# Fitting a minibinder to a clostridial nucleotidyltransferase domain

A phenylalanine sits on a helix of our target, a nucleotidyltransferase domain-containing protein from Clostridia, with hydrophobic neighbours on one side and glutamates on the other. A script made substitutions in a 63-residue, three-helix binder at this site, building each candidate on the best design so far, the parent sequence. All structures and binding outcomes here were computed rather than measured.

Target sequence: MRKRYSLIKKKRSVILNKIKDLLAAKKEISFVYVHGSFIDGETFSDIDIAVYLSPMPAGTDSIYYEFALESAIEEQTGYPVDVRIINKAPLSFKFSVLRSGKCILEKDEDLRVAFQERTTSMYYDFAPFREQYLKEVLKL

Starting binder: DLERRVRRLVKRAFVENSSPEGFARSIEELRDEIEREFKDDPKLVEKAKKIIEFWAAYFLSLQ

Folding the sequences together gives this model.
Amino acid sequence: MRKRYSLIKKKRSVILNKIKDLLAAKKEISFVYVHGSFIDGETFSDIDIAVYLSPMPAGTDSIYYEFALESAIEEQTGYPVDVRIINKAPLSFKFSVLRSGKCILEKDEDLRVAFQERTTSMYYDFAPFREQYLKEVLKL
Amino acid sequence: DLERRVRRLVKRAFVENSSPEGFARSIEELRDEIEREFKDDPKLVEKAKKIIEFWAAYFLSLQ
């Protein structure tokens, strides 16, 4: 059975600051969100972190990068960590992170705002088209 | 959630193996472990196996 943790908001803020300080030293990280139950739940099983990279690693280097960050943050915080590079993540995932996540690090405000605007615009443009298709073709 | 947890396990298997053959063995071990741990919930096992297949194929495709 997966372990769940309970921490008051003040202690979660201390952990967020540790993560922010560690990630701030990484020149390739442009902005960072923390999301999932660590942010909005009474309990959590891990700390979910989304990072935007400039430049983005190619191919399998992106997987090794995620793993290396997870290992470093787990060592500093003592909690399980999931890191995902958000640059080309699925649209619904990007929107979910932007809507319910917390930005803890932003080195390039213009880049983060552009990412948010582009993601939000694409999400709403796709949603009306999908809804119309489902109603007309599938009689929903 | 299940997809994120399974992705992390497959990612670890990928990073910790230097060959496709070693990765394939680690994936089979992961499938077997899930079958043993969750044998009382066959729908969960089937869902986890499909997620394993997806991420294993994806990570291999990046090489």
């Amino acid at each position: 059975m997966r372990k769940r943790y309970s921490l008051i908001k003040k202690k979660r803020s201390v952990i967020l600051n540790k993560i922010k300080d560690l990630l701030a030293a990484k020149k390739e990280i442009s902005f960072v969100y923390v999301h999932g139950s660590f942010i909005d739940g009474e309990t959590f099983s891990d700390i979910d972190i989304a990072v935007y990279l400039s430049p983005m690693p190619a191919g399998t280097d992106s997987i090794y990068y995620e793993f290396a960050l997870e290992s470093a943050i787990e060592e500093q915080t003592g909690y399980p960590v999931d890191v995902r590079i958000i640059n080309k993540a699925p649209l619904s995932f990007k929107f979910s992170v932007l809507r319910s996540g917390k930005c803890i690090l932003e080195k390039d405000e213009d880049l983060r705002v552009a990412f948010q605007e582009r993601t939000t615009s694409m999400y709403y443009d796709f949603a009306p088209f999908r809804e119309q298709y489902l109603k007309e073709v599938l009689k929903l | 959630d299940l997809e994120r947890r399974v992705r992390r396990l497959v990612k670890r298997a990928f990073v910790e193996n230097s060959s496709p053959e070693g990765f394939a063995r680690s994936i089979e071990e992961l499938r077997d472990e899930i079958e043993r741990e969750f044998k009382d919930d066959p729908k969960l096992v089937e869902k986890a196996k499909k997620i394993i297949e997806f991420w294993a194929a994806y990570f291999l495709s990046l090489q």

In the starting model, the binder's R4, R7, R8 and K11 formed salt bridges with the target's D48, E66, D46 and E70. The binder's F14, V15, F59 and L62 covered the target's surface from G59 to F67.

## Candidate 1

When R4L+F14S+L62M was introduced into the starting sequence, predicted binding was greatly weakened. Binder R4 had paired with the target's D48, while F14 and L62 had both rested on its T60. The variant had no reliable docked position. Losing a charge and an aromatic ring could explain that, though the three effects cannot be separated.

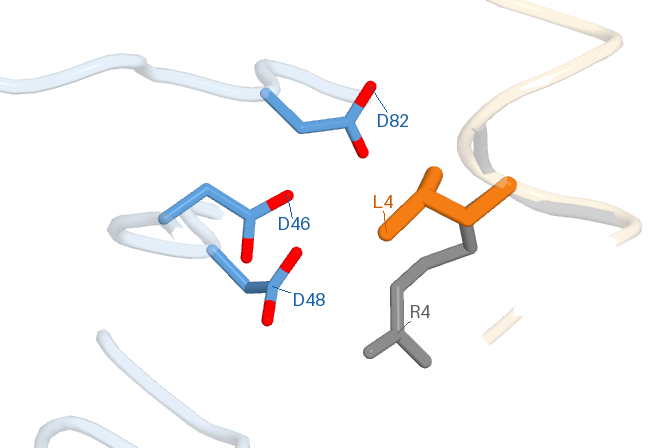
R4L overlaid on the parent's pose near target D46, D48 and D82, with the old side chain gray, the new one orange and target residues blue. Here and below, any dashes link polar atoms that lie close in one sampled model; some don't hold up in repeat predictions, and the text doesn't count them.

## Candidate 2

The R7L+K11N+F14Y variant was predicted to lose much of the parent's binding strength. On helix 1, R7 had paired with target E66, and K11 had bridged target E66 and E70 while hydrogen bonding to the backbone of V83. Neither leucine nor asparagine offers those acids a positive charge, which may be why no convincing complex emerged.

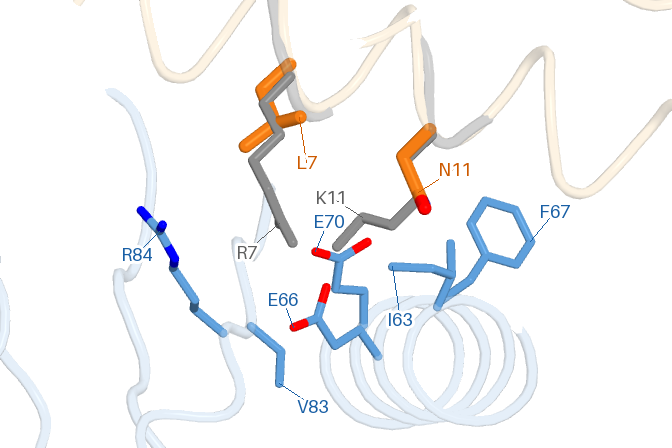
K11N and R7L overlaid on the parent's pose near target E66, E70, V83 and R84.

## Candidate 3

Carrying E16L+S18P, the binder was predicted to bind better, and it became the parent sequence. E16 had only grazed the target's F67, whereas leucine settled against the ring, plausibly a better match for a nonpolar surface. In the following loop, P18 brushed target Y64. Binder R8 also gained contact with target D82 and a hydrogen bond to the V81 backbone. Either substitution may have contributed.

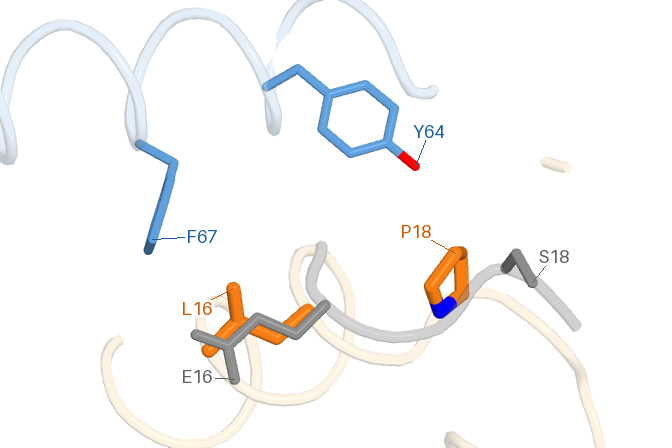
E16L and S18P beside target Y64 and F67.

## Candidate 4

Incorporating S19G+K39R boosted predicted affinity, and both substitutions were kept. Neither loop position had a lasting contact with the target, before or after. Elsewhere, binder Q63 met target T60, and binder R5 approached the target's similarly charged R2. These shifts do not clearly explain the gain.

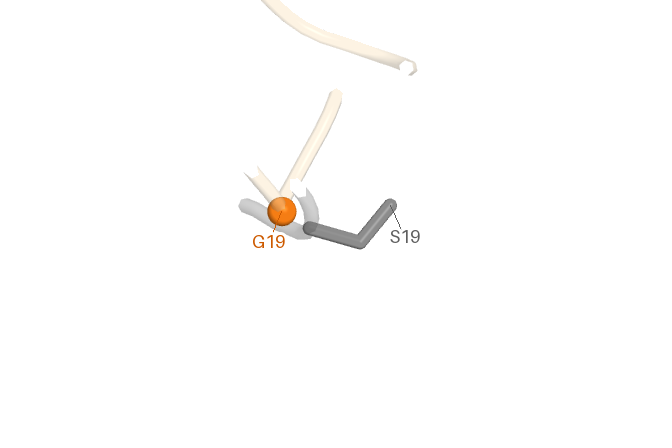
S19G, with no target residue close enough to draw.

## Candidate 5

With E3D+V15S, the binder's modelled hold on the target loosened sharply, leaving no dependable pose. E3 had made no steady contact, but V15, on helix 1, had nestled against the target's Y64 and F67. A small polar serine is a poor partner for those rings, making it the likelier cause.

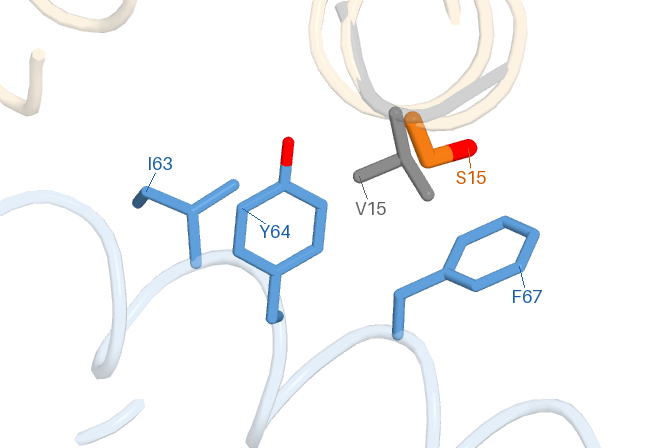
V15S overlaid on the parent's pose near target I63, Y64 and F67.

## Candidate 6

For the binder carrying R4M+R8I+F14H, predicted association was strongly disfavored relative to the parent sequence. There, R4 had leaned on target F93, R8 had paired with target D46 and E74, and F14 had covered target T60. The variant could not be placed reliably, perhaps because helix 1 gave up two positive charges facing an acidic surface along with a hydrophobic ring.

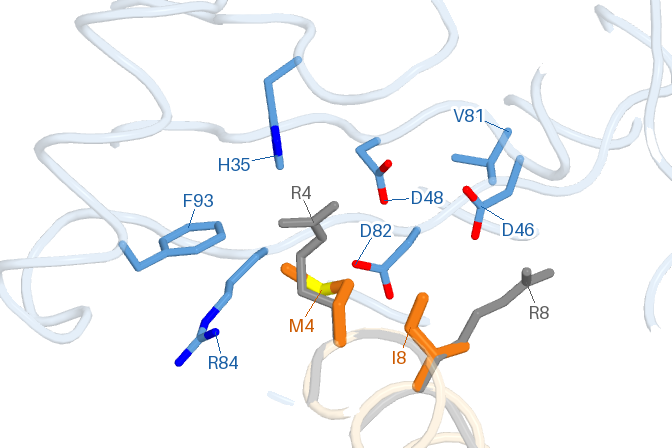
R4M and R8I overlaid on the parent's pose near target D46, D48, D82 and F93.

## Candidate 7

When L30A+R31K+I52V was introduced, predicted binding improved, and the candidate became the parent. These positions on helices 2 and 3 had no steady target partner in either design. The smaller side chains may have adjusted how the helices fit together, but the contacts offer no explanation.

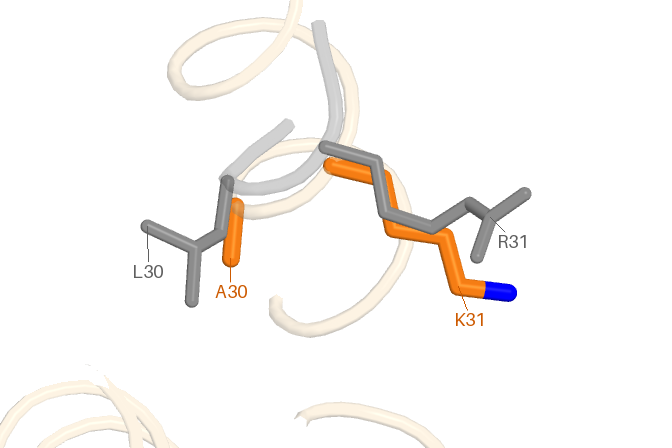
L30A and R31K, with no target residue close enough to draw.

## Candidate 8

The K43A+I51F variant roughly kept the predicted binding strength of the parent sequence, which stayed in place. Neither helix 3 position engaged the target consistently, even with a larger aromatic side chain at 51.

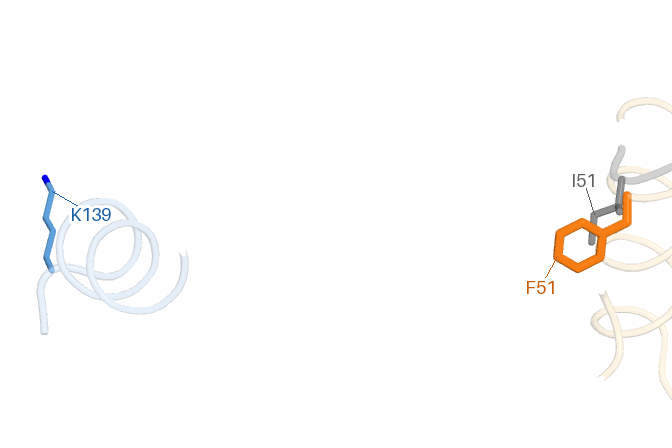
I51F with target K139.

## Candidate 9

Carrying A24G+I51L+F54A, the binder was expected to bind much like its parent, and the substitutions were not kept. None of these positions on helices 2 and 3 held a steady target contact. Binder K11 stopped packing against target E66, at no evident net cost.

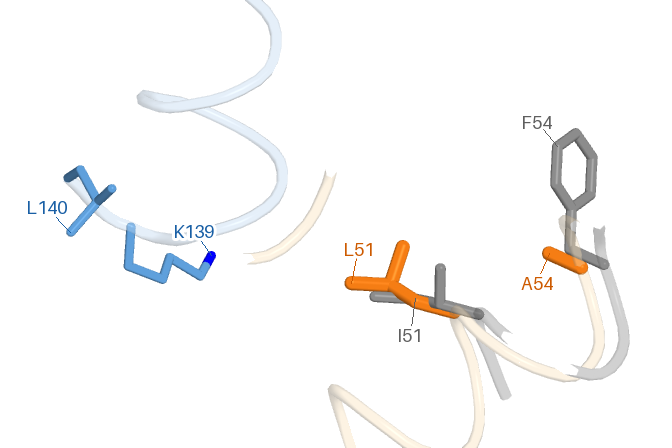
F54A and I51L with target K139 and L140.

## Candidate 10

Incorporating E37Y+Q63E reduced predicted affinity. On helix 2, E37 had skimmed the target's M1, whereas tyrosine lay against it and hydrogen bonded to its backbone. The binder's last residue stayed on target T60 as a glutamate. The added contacts therefore did not yield a better design, and the reason for the loss is unclear.

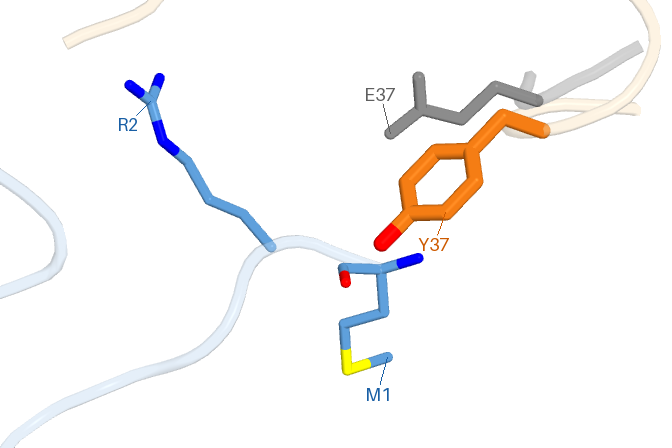
E37Y beside target M1 and R2.

## Candidate 11

With E3A+F54V+Q63R, the computed hold on the target loosened. Alanine removed a salt bridge between binder E3 and target R84, position 54 remained out of contact, and R63 still met target T60. Binder L16 also slipped off target F67. Those losses may have outweighed a new bridge from binder R8 to target D46.

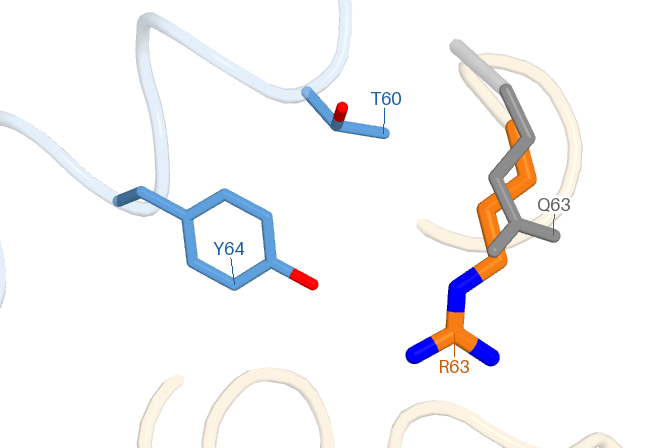
Q63R beside target T60 and Y64.

## Candidate 12

For the binder carrying F14L+E37K+K50H, modelled association was heavily disfavored. F14 had rested on the target's T60, but leucine contacted its I63 instead. K37 lost a faint contact with target M1, and position 50 had none to lose. Leucine may lack the broad face this patch needs, although the charge reversal at 37 could also have mattered.

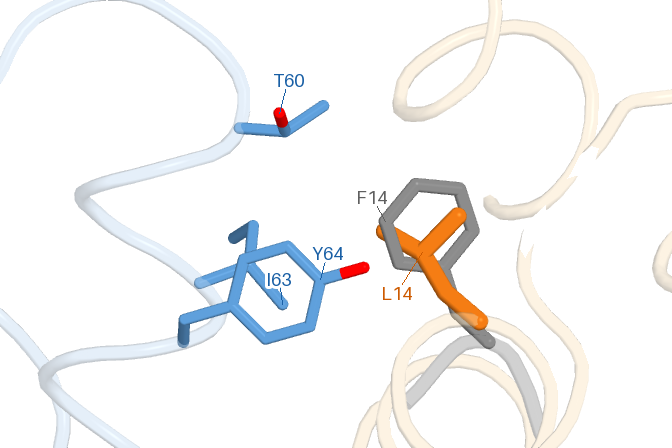
F14L beside target T60, I63 and Y64.

## Candidate 13

When V6A+A48G+E53D was introduced, predicted binding improved, and all three were carried forward. Each shortened a side chain on helix 1 or 3 that had no regular contact with the target. Binder E37 newly rested against target R2, so a subtle repositioning of the helices is one possible cause.

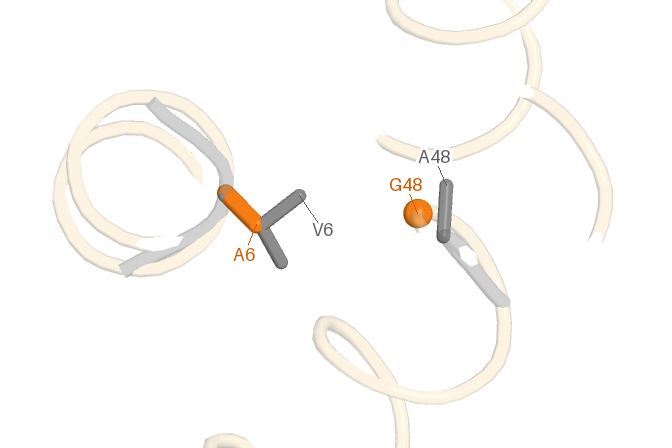
V6A and A48G, with no target residue close enough to draw.

## Candidate 14

The F59K+L62Q+Q63L variant lost a great deal of predicted binding strength and had no trustworthy pose. At the end of helix 3, binder F59 and L62 had both covered target I63, with L62 also reaching target G59 and T60. Binder Q63 had touched T60 too. Placing lysine and glutamine over an isoleucine probably spoiled this hydrophobic contact.

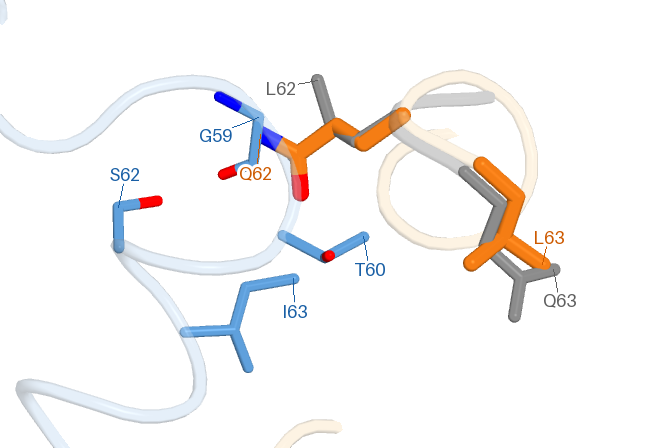
Q63L and L62Q overlaid on the parent's pose near target G59, T60, S62 and I63.

## Candidate 15

Carrying R8K+L16K+E37P, the binder was predicted to bind worse than the parent sequence. K8 preserved the bonds to target E74 and the V81 backbone. K16 still lay on target F67, but brought a charge to it. Proline erased the salt bridge from binder E37 to target R2 and may have strained helix 2. No single cause was isolated.

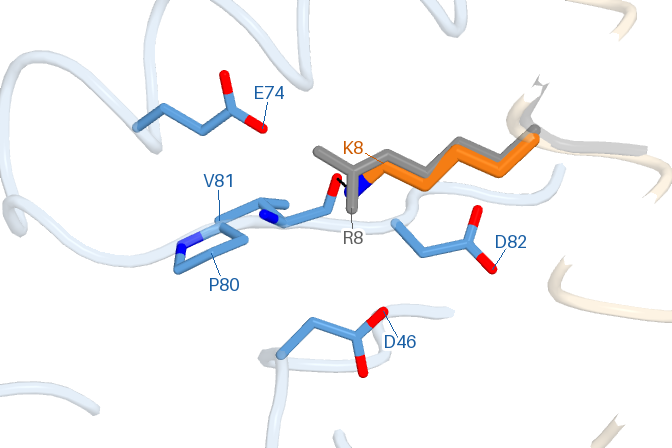
R8K among target D46, E74, V81 and D82.

## Candidate 16

Incorporating F38Y+F54G+Y58E raised predicted affinity, giving a new parent sequence. Helix 2 gained a hydroxyl group and helix 3 shed two aromatic rings. None of these positions steadily touched the target before or after, so the contacts leave the improvement unexplained.

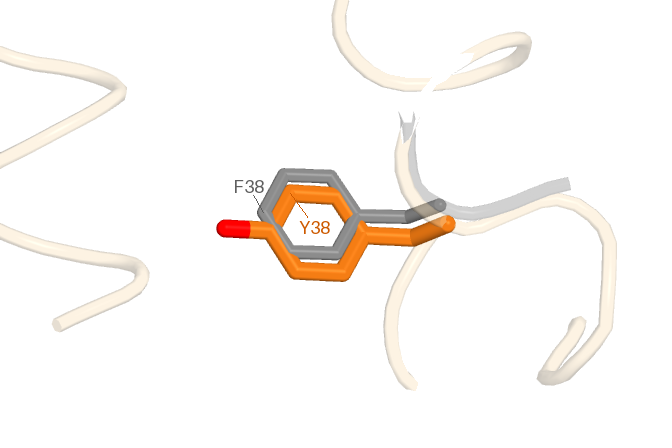
F38Y, with no target residue close enough to draw.

## Candidate 17

With D1S+K43E, the modelled hold was essentially unchanged, and the parent was retained. Both charge changes, at the N terminus and on helix 3, fell outside the interface. Binder W55 lost its contact with target R84 without an apparent penalty.

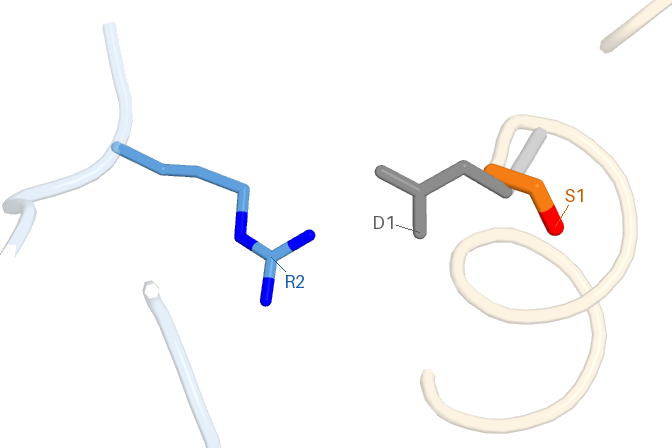
D1S with target R2.

## Candidate 18

For the binder carrying R12V+V15A, predicted association was far less favorable. Position 12 only brushed target F67 either way. Alanine at 15 still touched that ring but no longer reached target Y64. Binder R8 also traded its bridges to target D46 and E74 for one to E70, and binder K11 stopped packing against target E66. As in candidate 5, the result suggests that valine's nonpolar bulk mattered.

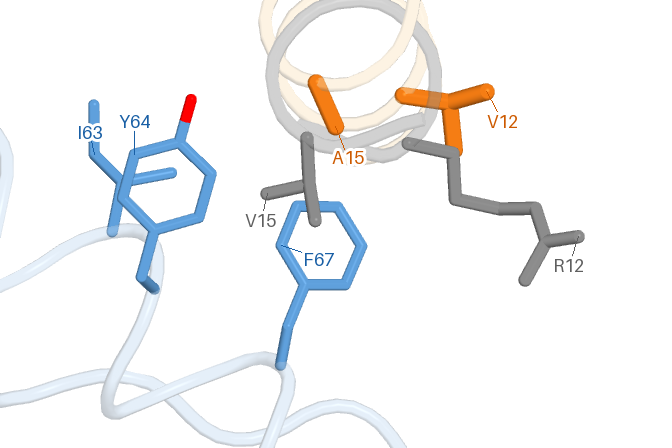
V15A and R12V beside target I63, Y64 and F67.

## Candidate 19

When R12A+L16F+L62Q was introduced, predicted binding was severely weakened. A12 still grazed target F67, and F16 lay against it as leucine had. Glutamine at 62, however, kept only target G59, losing T60 and I63, while binder K11 lost a bridge to target D82. The retreat from T60 and I63 is a plausible cause, though the other substitutions may share responsibility.

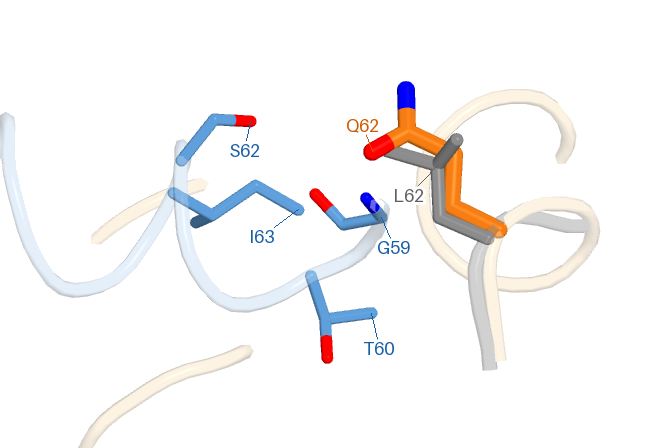
L62Q beside target G59, T60, S62 and I63.

## The resulting design

Candidate 16 was the best overall, with far better predicted binding than the start and a confidently modelled interface. It combined the substitutions of candidates 3, 4, 7, 13 and 16.

Final binder: DLERRARRLVKRAFVLNPGPEGFARSIEEAKDEIEREYRDDPKLVEKGKKIVDGWAAEFLSLQ

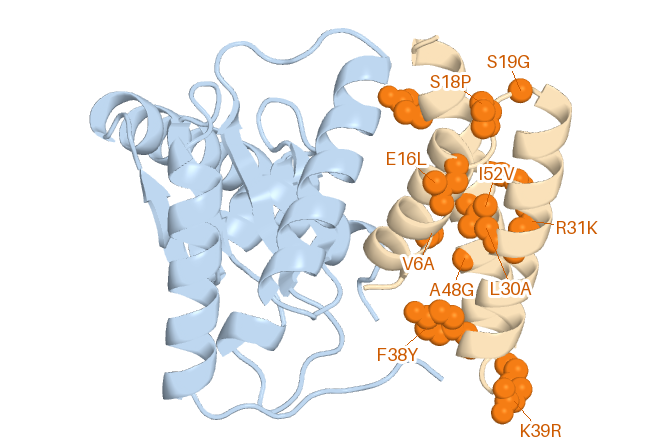
The final complex, with the target pale blue, the binder pale orange and side chains that differ from the start as orange spheres.

## What this target wants

The predictions favor long, positively charged side chains along binder helix 1. In the final model, R4 paired with target D46 and D48, R7 with target E66, and R8 with target D46 and E74. Binder K11 reached the target's E66, E70, D82 and V83 backbone. Every candidate that neutralized some of these charges fared far worse, though each also changed F14.

Beside those charges, the predictions favor a fitted hydrophobic surface: phenylalanine at binder position 14 over target T60, I63 and Y64, valine at 15 against target Y64 and F67, and leucine at 16 on target F67. Binder F59 and L62 completed the cover over target I63. At the edges, the favored designs kept E37 facing target R2 and Q63 on target T60.

The changes to avoid, by these predictions, are replacing the binder's F14, shrinking V15, or putting polar side chains at 59 and 62. Substitutions always came in groups, so these preferences are inferences. Most accepted changes lay outside the interface, which suggests preserving the charged and hydrophobic contacts while varying the scaffold behind them.